Editing an antibody Fv against a Rad52/22 family repair protein

A lysine on one of the target's helices sits among side chains from both chains of the starting antibody. The target is a Rad52/22 family double-strand break repair protein from Bacillaceae, possibly just one domain of it. All structures here are computed, and each outcome is a prediction from the modelled interface, not a measurement.

Target sequence: MEGRTFESILQQLQEAFPEEVVRKRKINDKVTYSYIEVDHYVERLNHVAGNTWSWLLQKEPVLYDKEVLVIGTLDIMGAKRDGIGTAPLKKQNGAATNLKYAIRSASQDALRDACDLFGMGWKNLKHVKKPREGTTLSSNSPTCQKCKTPIPDNQLEWLQKNRINLYFCENCVPAHLRK

Starting Fv: VH: QVQLVQSGAEVKKPGSSVKVSCKASGGSGSVNLIGWVRQAPGQGLEWVGSVYINVGTPNYARKFQGRVTITADKSSNIAYMELTSLRFEDTAVYYCARGFLRILDPQNFYLSLTLAVWGQGTTVTVSS VL: QSALTQPPSASGSPGQSVTISCTGTYNDVGFMNSVSWYQQHAGKVPKLMIFEVSKRASGVPDRFSGSKSGNTASLTVSGLQAEDEADYYCSSYVDSLDIFVFGGGTKLTVL

Here is the predicted structure of the unmutated complex.
Amino acid sequence: MEGRTFESILQQLQEAFPEEVVRKRKINDKVTYSYIEVDHYVERLNHVAGNTWSWLLQKEPVLYDKEVLVIGTLDIMGAKRDGIGTAPLKKQNGAATNLKYAIRSASQDALRDACDLFGMGWKNLKHVKKPREGTTLSSNSPTCQKCKTPIPDNQLEWLQKNRINLYFCENCVPAHLRK
Amino acid sequence: QVQLVQSGAEVKKPGSSVKVSCKASGGSGSVNLIGWVRQAPGQGLEWVGSVYINVGTPNYARKFQGRVTITADKSSNIAYMELTSLRFEDTAVYYCARGFLRILDPQNFYLSLTLAVWGQGTTVTVSS
Amino acid sequence: QSALTQPPSASGSPGQSVTISCTGTYNDVGFMNSVSWYQQHAGKVPKLMIFEVSKRASGVPDRFSGSKSGNTASLTVSGLQAEDEADYYCSSYVDSLDIFVFGGGTKLTVL
């Protein structure tokens, strides 16, 4: 419990996870993503931050036609950062069949997203992404719901073509929305 | 704040059907779940079932399975409860209530459902 | 059926405390903190008083409190007042089964 300044807690949270907890998921034959299950993030929060962290939904889960959206706030020693998570809904006969699983999955995704904003998992998972050639930004561009950076026009067009209702930058688009 | 307004009282004959409506209004947020609870004269509260308005997923208490249909119109924010093959024992006040979903445990993400906002009730009388 | 068991009645004098029990099973009361309590005055709609075992709903006086031990939840009304005379129902949401259940209700009389 000594050294409980925010800076010391942040440094401990940001330490690499053991490589055996890093999982891999294939999206297609050429794309593999690495991730860490949310229970490892929660375990570290409990160990490092003790009773100085909390997680609360900003609002109830939002149920769209094809997806669930969850927005929550992770508070660590008064520093607050929002996480956004989504999960697909599966329908049979016009009604969602996986609703509770989707809500839980979106909630886990939101908590991981908020943890990422505190730098957790970066040493295991973070990739440097180079800017795309020809990317332009307008001063009136919407901002990403996740990272709050302005979204380039080519990404806005991609979102519209794919019927994605939320504003995500290229780096923050959830994997299940990348068809 | 969300307000729930139900359709008016109904008098029905045995063997017929009744359809009660519940309109959510007055709030700025989306209403996710409407639950239905009934109370026969002099009796306790009894769960009938629910619907998630935005995705149309119903849930029915076992006692009512096969006789109840709960639906929603997402565009108007109205939930409906239809009870068929009415009997005298179905005479009751039928309440709708807005369910609030919470996550009890950030580690296991268990859901909690509470009924915090109630409609005024709809009296359904089954008589010959 | 999997109903929650409440005493049919309870009573106390003004200023005293009364505790109403709600007994279920491990799956509906013991496992999770999902018990709620509703107050219903005669001829009125139910009102949420307590949720998640012990949390008071907005505007509910702190003389209403909730607790749980094993498979039994309890509502305690301290400093009884005449307006506390009402029917009280417990409920539980069983997350694994997506099932909502009520207790049979307790008529609280203030003597």

HC and LC mark the binder's heavy and light chains, each numbered sequentially. Every round edits the reference, the best design so far.

Round 1 is HC T57N. In CDR-H2, Thr57 hydrogen bonds to the backbone of target Ala96. If this edit is made, predicted binding stays put. Asn keeps the bond, so either small polar side chain seems to serve. The reference is unchanged.

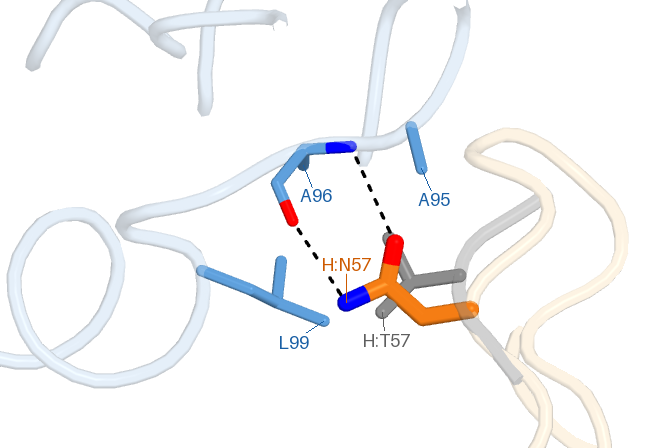
HC T57N beside target Ala95, Ala96 and Leu99, with the old side chain gray, the new one orange and target residues blue. These views use one predicted model apiece and draw its polar contacts as dashes; only those that persist from model to model count as bonds in the text.

Round 2 is HC R98H/G99A, at the base of CDR-H3. Arg98 forms a salt bridge with target Glu60, which Gly99 only grazes. Under these edits, predicted binding is better. His98 has no lasting contact and Ala99 remains marginal, but HC Val31 now meets the target's Glu60 and Pro61, while HC Asn32 loses its bond to Pro61. The loops may settle differently, though neither edit can be credited alone. This becomes the reference.

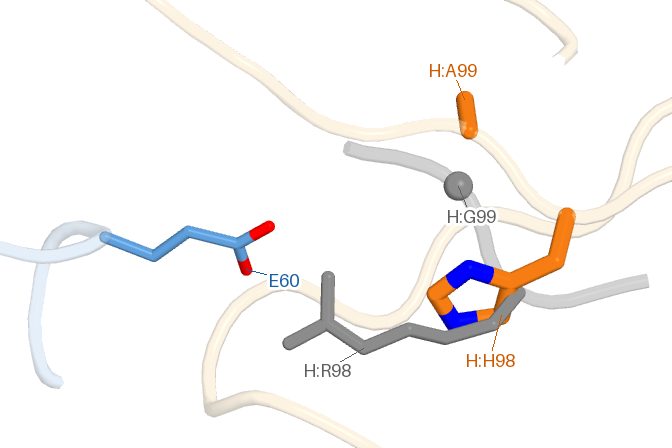
HC R98H/G99A near target Glu60.

Round 3 is HC F100Y with LC D95Y. HC Phe100 brushes target Glu60, while Asp95 in CDR-L3 holds target Lys100 by a salt bridge and a backbone hydrogen bond. The variant is predicted to bind less avidly than the reference. Tyr95 keeps the backbone bond but has no charge to offer, and LC Tyr93 and Asp98 also release the lysine. Weakening this polar cluster is a plausible cause, although HC Tyr100, still barely in contact, may contribute. Both edits are dropped.

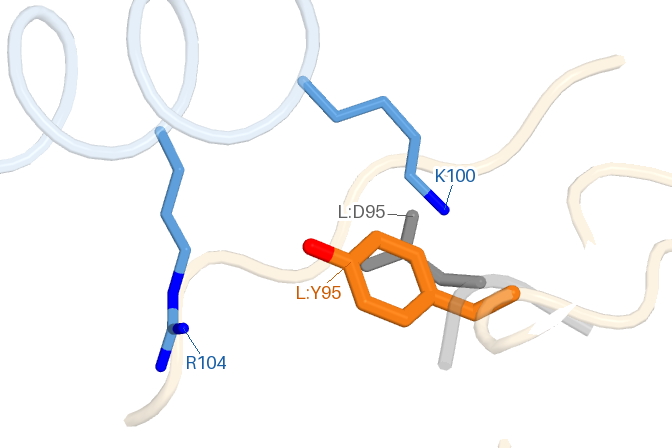
LC D95Y with target Lys100 and Arg104.

Round 4 is HC T57N/Q107P. Thr57 bonds to the target's Ala96 backbone, and Gln107 in CDR-H3 rests against target Val42. With both edits, predicted binding goes up. Asn57 keeps the bond and adds target Leu99, while Pro107 lies across Val38, Asp39 and Val42 of a target helix. Its compact ring probably suits these valines and may stiffen the loop. T57N was neutral on an earlier reference, which points to the proline. Both are carried forward.

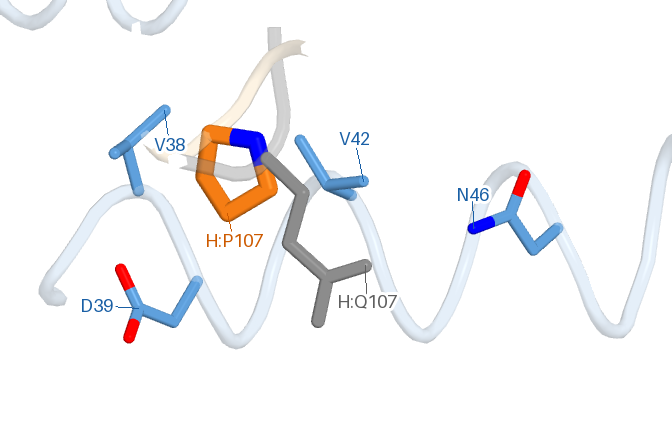
HC Q107P with target Val38, Asp39, Val42 and Asn46.

Round 5 is HC S30L/P107Q. Ser30 in CDR-H1 touches target Val62, and Pro107 covers the helical patch. Modelled binding under this pair is far worse. Leu30 only skims target Glu60, Pro61 and Leu63, and Gln107 retreats to Val42 alone. This fits a preference for proline, though the bulkier residue 30 may also cost something. The reference stands.

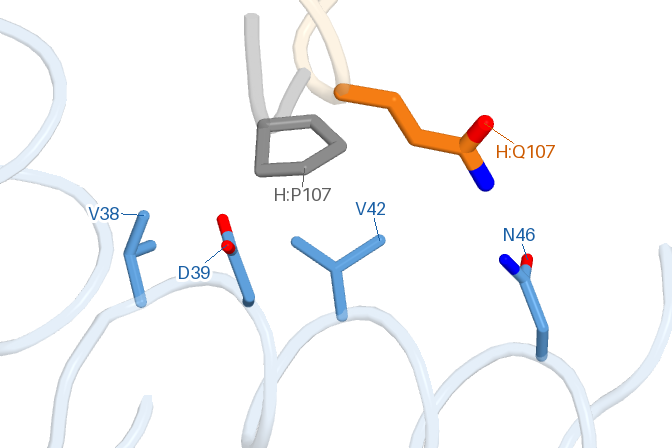
HC P107Q with target Val38, Asp39, Val42 and Asn46.

Round 6 is HC Y52V/P107R. Tyr52 in CDR-H2 leans on target Leu99, and Pro107 on Val38, Asp39 and Val42. This variant is expected to bind much less avidly than the reference. Val52 still reaches Leu99, but Arg107 keeps only Val42 and forms no salt bridge with Asp39. A long, flexible side chain seems a poor substitute for the ring, though the loss of Tyr52 may matter too. Neither edit is kept.

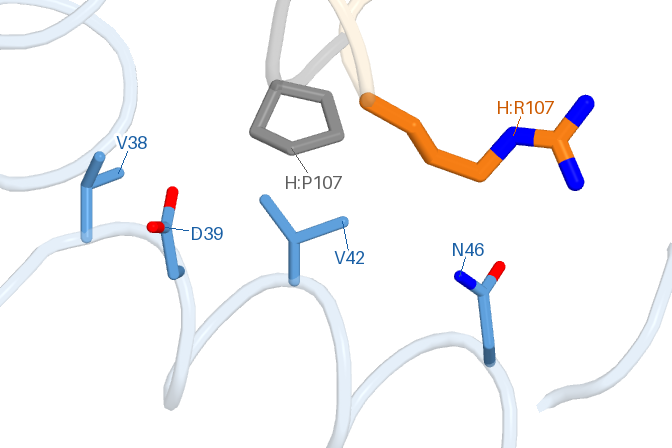
HC P107R with target Val38, Asp39, Val42 and Asn46.

Round 7 is HC F100L. Phe100 in CDR-H3 lies at the fringe of target Glu60. If Leu takes its place, predicted binding goes down. Leu actually touches Glu60 more, but HC Val55 and Asn57 lose their hydrogen bonds to target Ala96. The local contacts do not explain the result; Phe may help position the binder's loops. It stays.

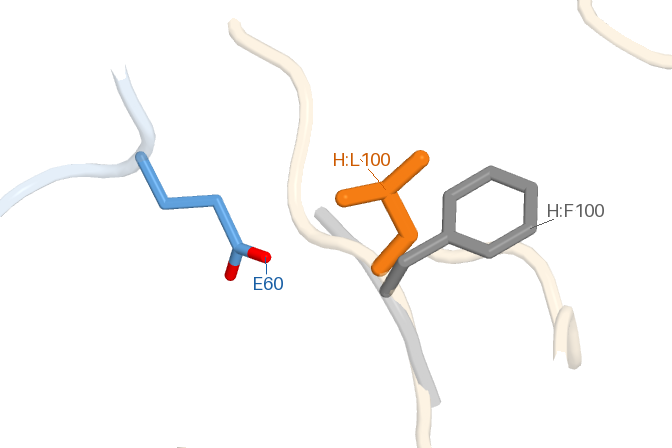
HC F100L beside target Glu60.

Round 8 is HC V55P/F100Y. Val55 in CDR-H2 touches target Leu63 and Ala96 and shares a backbone hydrogen bond with the latter, while Phe100 grazes Glu60. Under these edits, computed binding is worse. Pro55 touches Ala96 and Leu99 but loses Leu63 and the bond, as expected for a residue with no backbone NH. Tyr100 remains marginal, and its share of the loss is unclear. The reference holds.

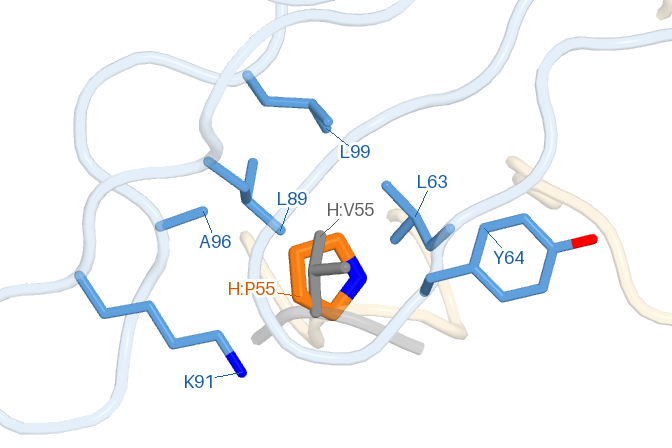
HC V55P among target Leu63, Tyr64, Leu89, Lys91, Ala96 and Leu99.

Round 9 is HC L111F. Leu111 in CDR-H3 sits against target Lys100 and Ile103. The variant is predicted to bind more avidly than the reference. Phe keeps the same partners, and its broad nonpolar ring probably covers the isoleucine and the lysine's hydrocarbon stem more fully. HC Asn57 slips off target Leu99. This is the new reference.

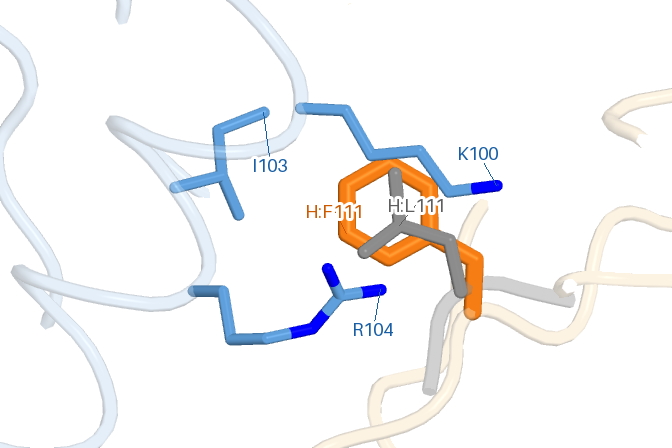
HC L111F with target Lys100, Ile103 and Arg104.

Round 10 is HC Y110H with LC F100I. Tyr110 hardly reaches target Arg104, and LC Phe100 has no stable target contact. Making both edits sends predicted binding sharply down. Neither replacement gains a contact, while HC Ser30 and Val55 lose hydrogen bonds to the target backbone. The original aromatics may support the CDR3 loops from within, but direct contacts give no explanation. The edits are discarded.

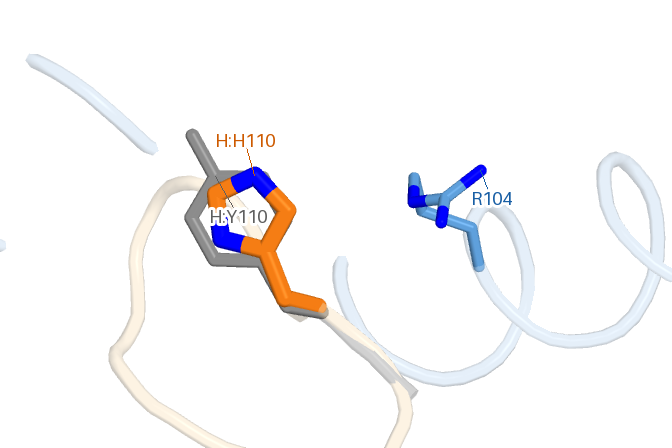
HC Y110H near target Arg104.

Round 11 is HC P107R/A116D. Pro107 covers target Val38, Asp39 and Val42, while Ala116, late in CDR-H3, makes no regular contact. Predicted binding under this pair is far worse. The complex cannot be modelled reliably, so there are no new contacts to read. The result echoes round 6, though the added charge at 116 may also disturb the loop. The reference is retained.

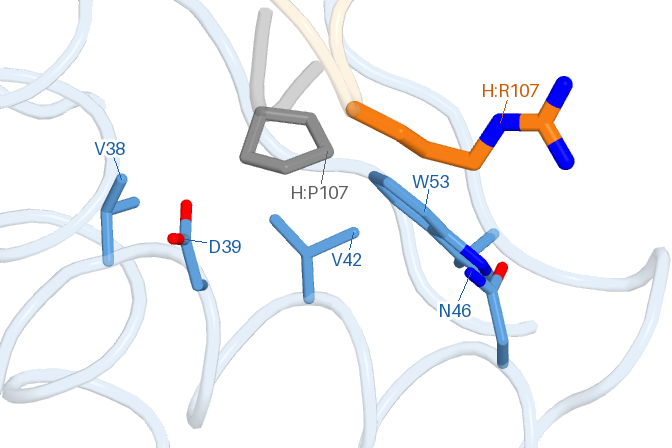
HC P107R with target Val38, Asp39, Val42, Asn46 and Trp53.

Round 12 is LC Y93L. Tyr93 in CDR-L3 hydrogen bonds to target Lys100. This variant is expected to bind far less avidly than the reference. No trustworthy binding arrangement emerges. Leu lacks both the hydroxyl and the aromatic ring, so the cause could be the lost bond, lost loop support or both. Tyr93 stays.

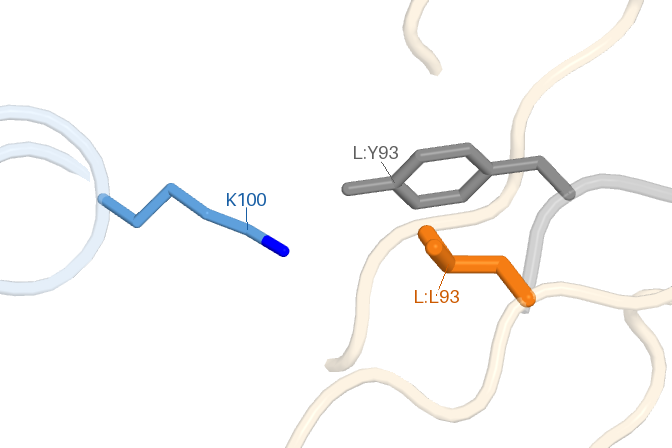
LC Y93L beside target Lys100.

Round 13 is HC I103V with LC D98E. HC Ile103 touches target Leu57 and Pro61, and LC Asp98 forms a salt bridge with target Lys100. With these edits, predicted binding stays about level. Val103 keeps only Leu57, while Glu98 preserves the bridge and also lies against the lysine. LC Tyr93 loses its hydrogen bond, suggesting that this bond alone does not explain round 12. The edits may be harmless or may offset each other, and the reference is unchanged.

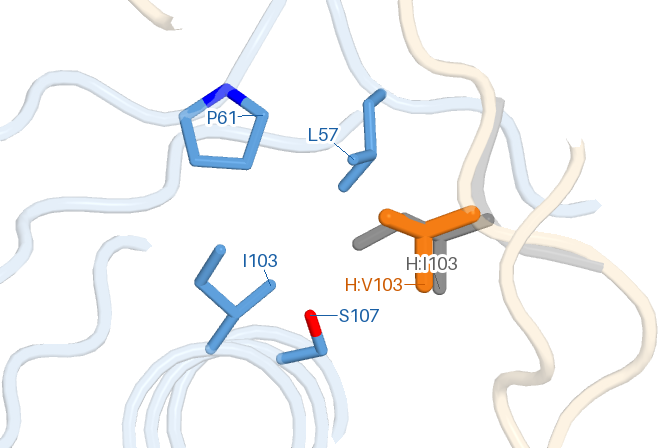
HC I103V with target Leu57, Pro61, Ile103 and Ser107.

Round 14 is HC F111Y with LC D95Y. Phe111 rests on target Lys100 and Ile103, and Asp95 now forms salt bridges with both Lys100 and Arg104. Under this pair, modelled binding is far worse. Tyr111 keeps its partners, but Tyr95 gives up the bridges and LC Tyr93 again releases the lysine. As in round 3, the missing charge is a likely cause, though a hydroxyl near target Ile103 may also be unwelcome. Neither edit is adopted.

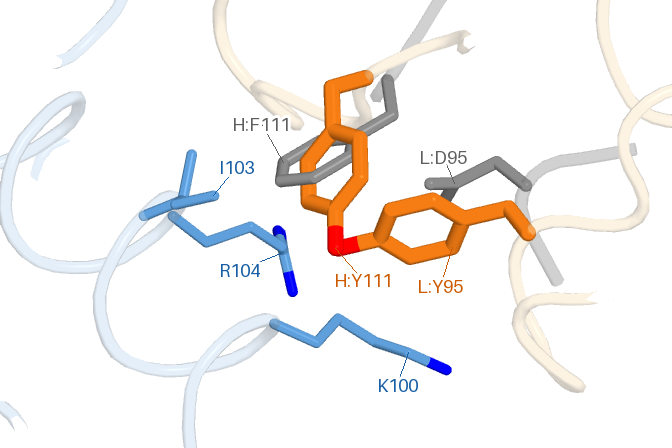
HC F111Y and LC D95Y with target Lys100, Ile103 and Arg104.

Round 15 is HC V31W/F109Y. Val31 in CDR-H1 touches target Glu60. Phe109 in CDR-H3 bonds through its backbone to target Arg104 and nestles against Ser107, Gln108 and Leu111. The variant is predicted to bind much less avidly than the reference. Its placement is too uncertain to show contacts. Either the bulky Trp or the added hydroxyl could crowd the interface, and both are dropped.

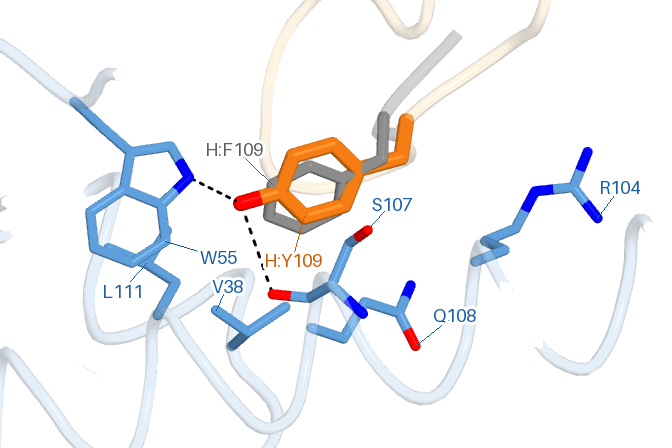
HC F109Y with target Val38, Trp55, Arg104, Ser107, Gln108 and Leu111.

The best design comes from round 9 and carries HC T57N/R98H/G99A/Q107P/L111F. It is predicted to bind far better than the start, with moderate confidence in the modelled interface.

Final Fv: VH: QVQLVQSGAEVKKPGSSVKVSCKASGGSGSVNLIGWVRQAPGQGLEWVGSVYINVGNPNYARKFQGRVTITADKSSNIAYMELTSLRFEDTAVYYCAHAFLRILDPPNFYFSLTLAVWGQGTTVTVSS VL: QSALTQPPSASGSPGQSVTISCTGTYNDVGFMNSVSWYQQHAGKVPKLMIFEVSKRASGVPDRFSGSKSGNTASLTVSGLQAEDEADYYCSSYVDSLDIFVFGGGTKLTVL

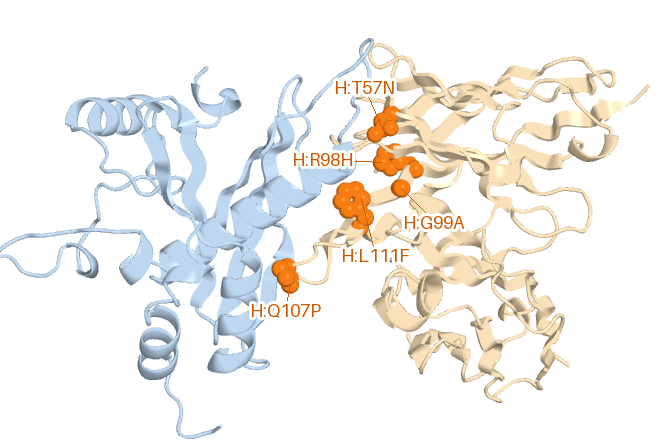
The final complex, with the target pale blue, the binder pale orange and side chains that differ from the start as orange spheres.

Around target Lys100 and Arg104, the predictions favor acidic side chains at LC 95 and 98, Tyr at LC 93, and Phe at HC 111 to cover the lysine's stem and target Ile103. They favor Pro at HC 107 against target Val38 and Val42, with HC Pro106 left against target Trp53 and Trp55, and HC Phe109 against Ser107, Gln108 and Leu111. Along the target's loops, they favor keeping small residues at HC 30 and 31 and the backbone bond from HC Val55 to target Ala96, while the salt bridge to Glu60 appears dispensable. Largely on the evidence of paired edits, they disfavor long polar side chains at HC 107, proline at HC 55 and loss of the charge at LC 95. They also caution against replacing aromatics that scarcely touch the target, most clearly HC Phe100.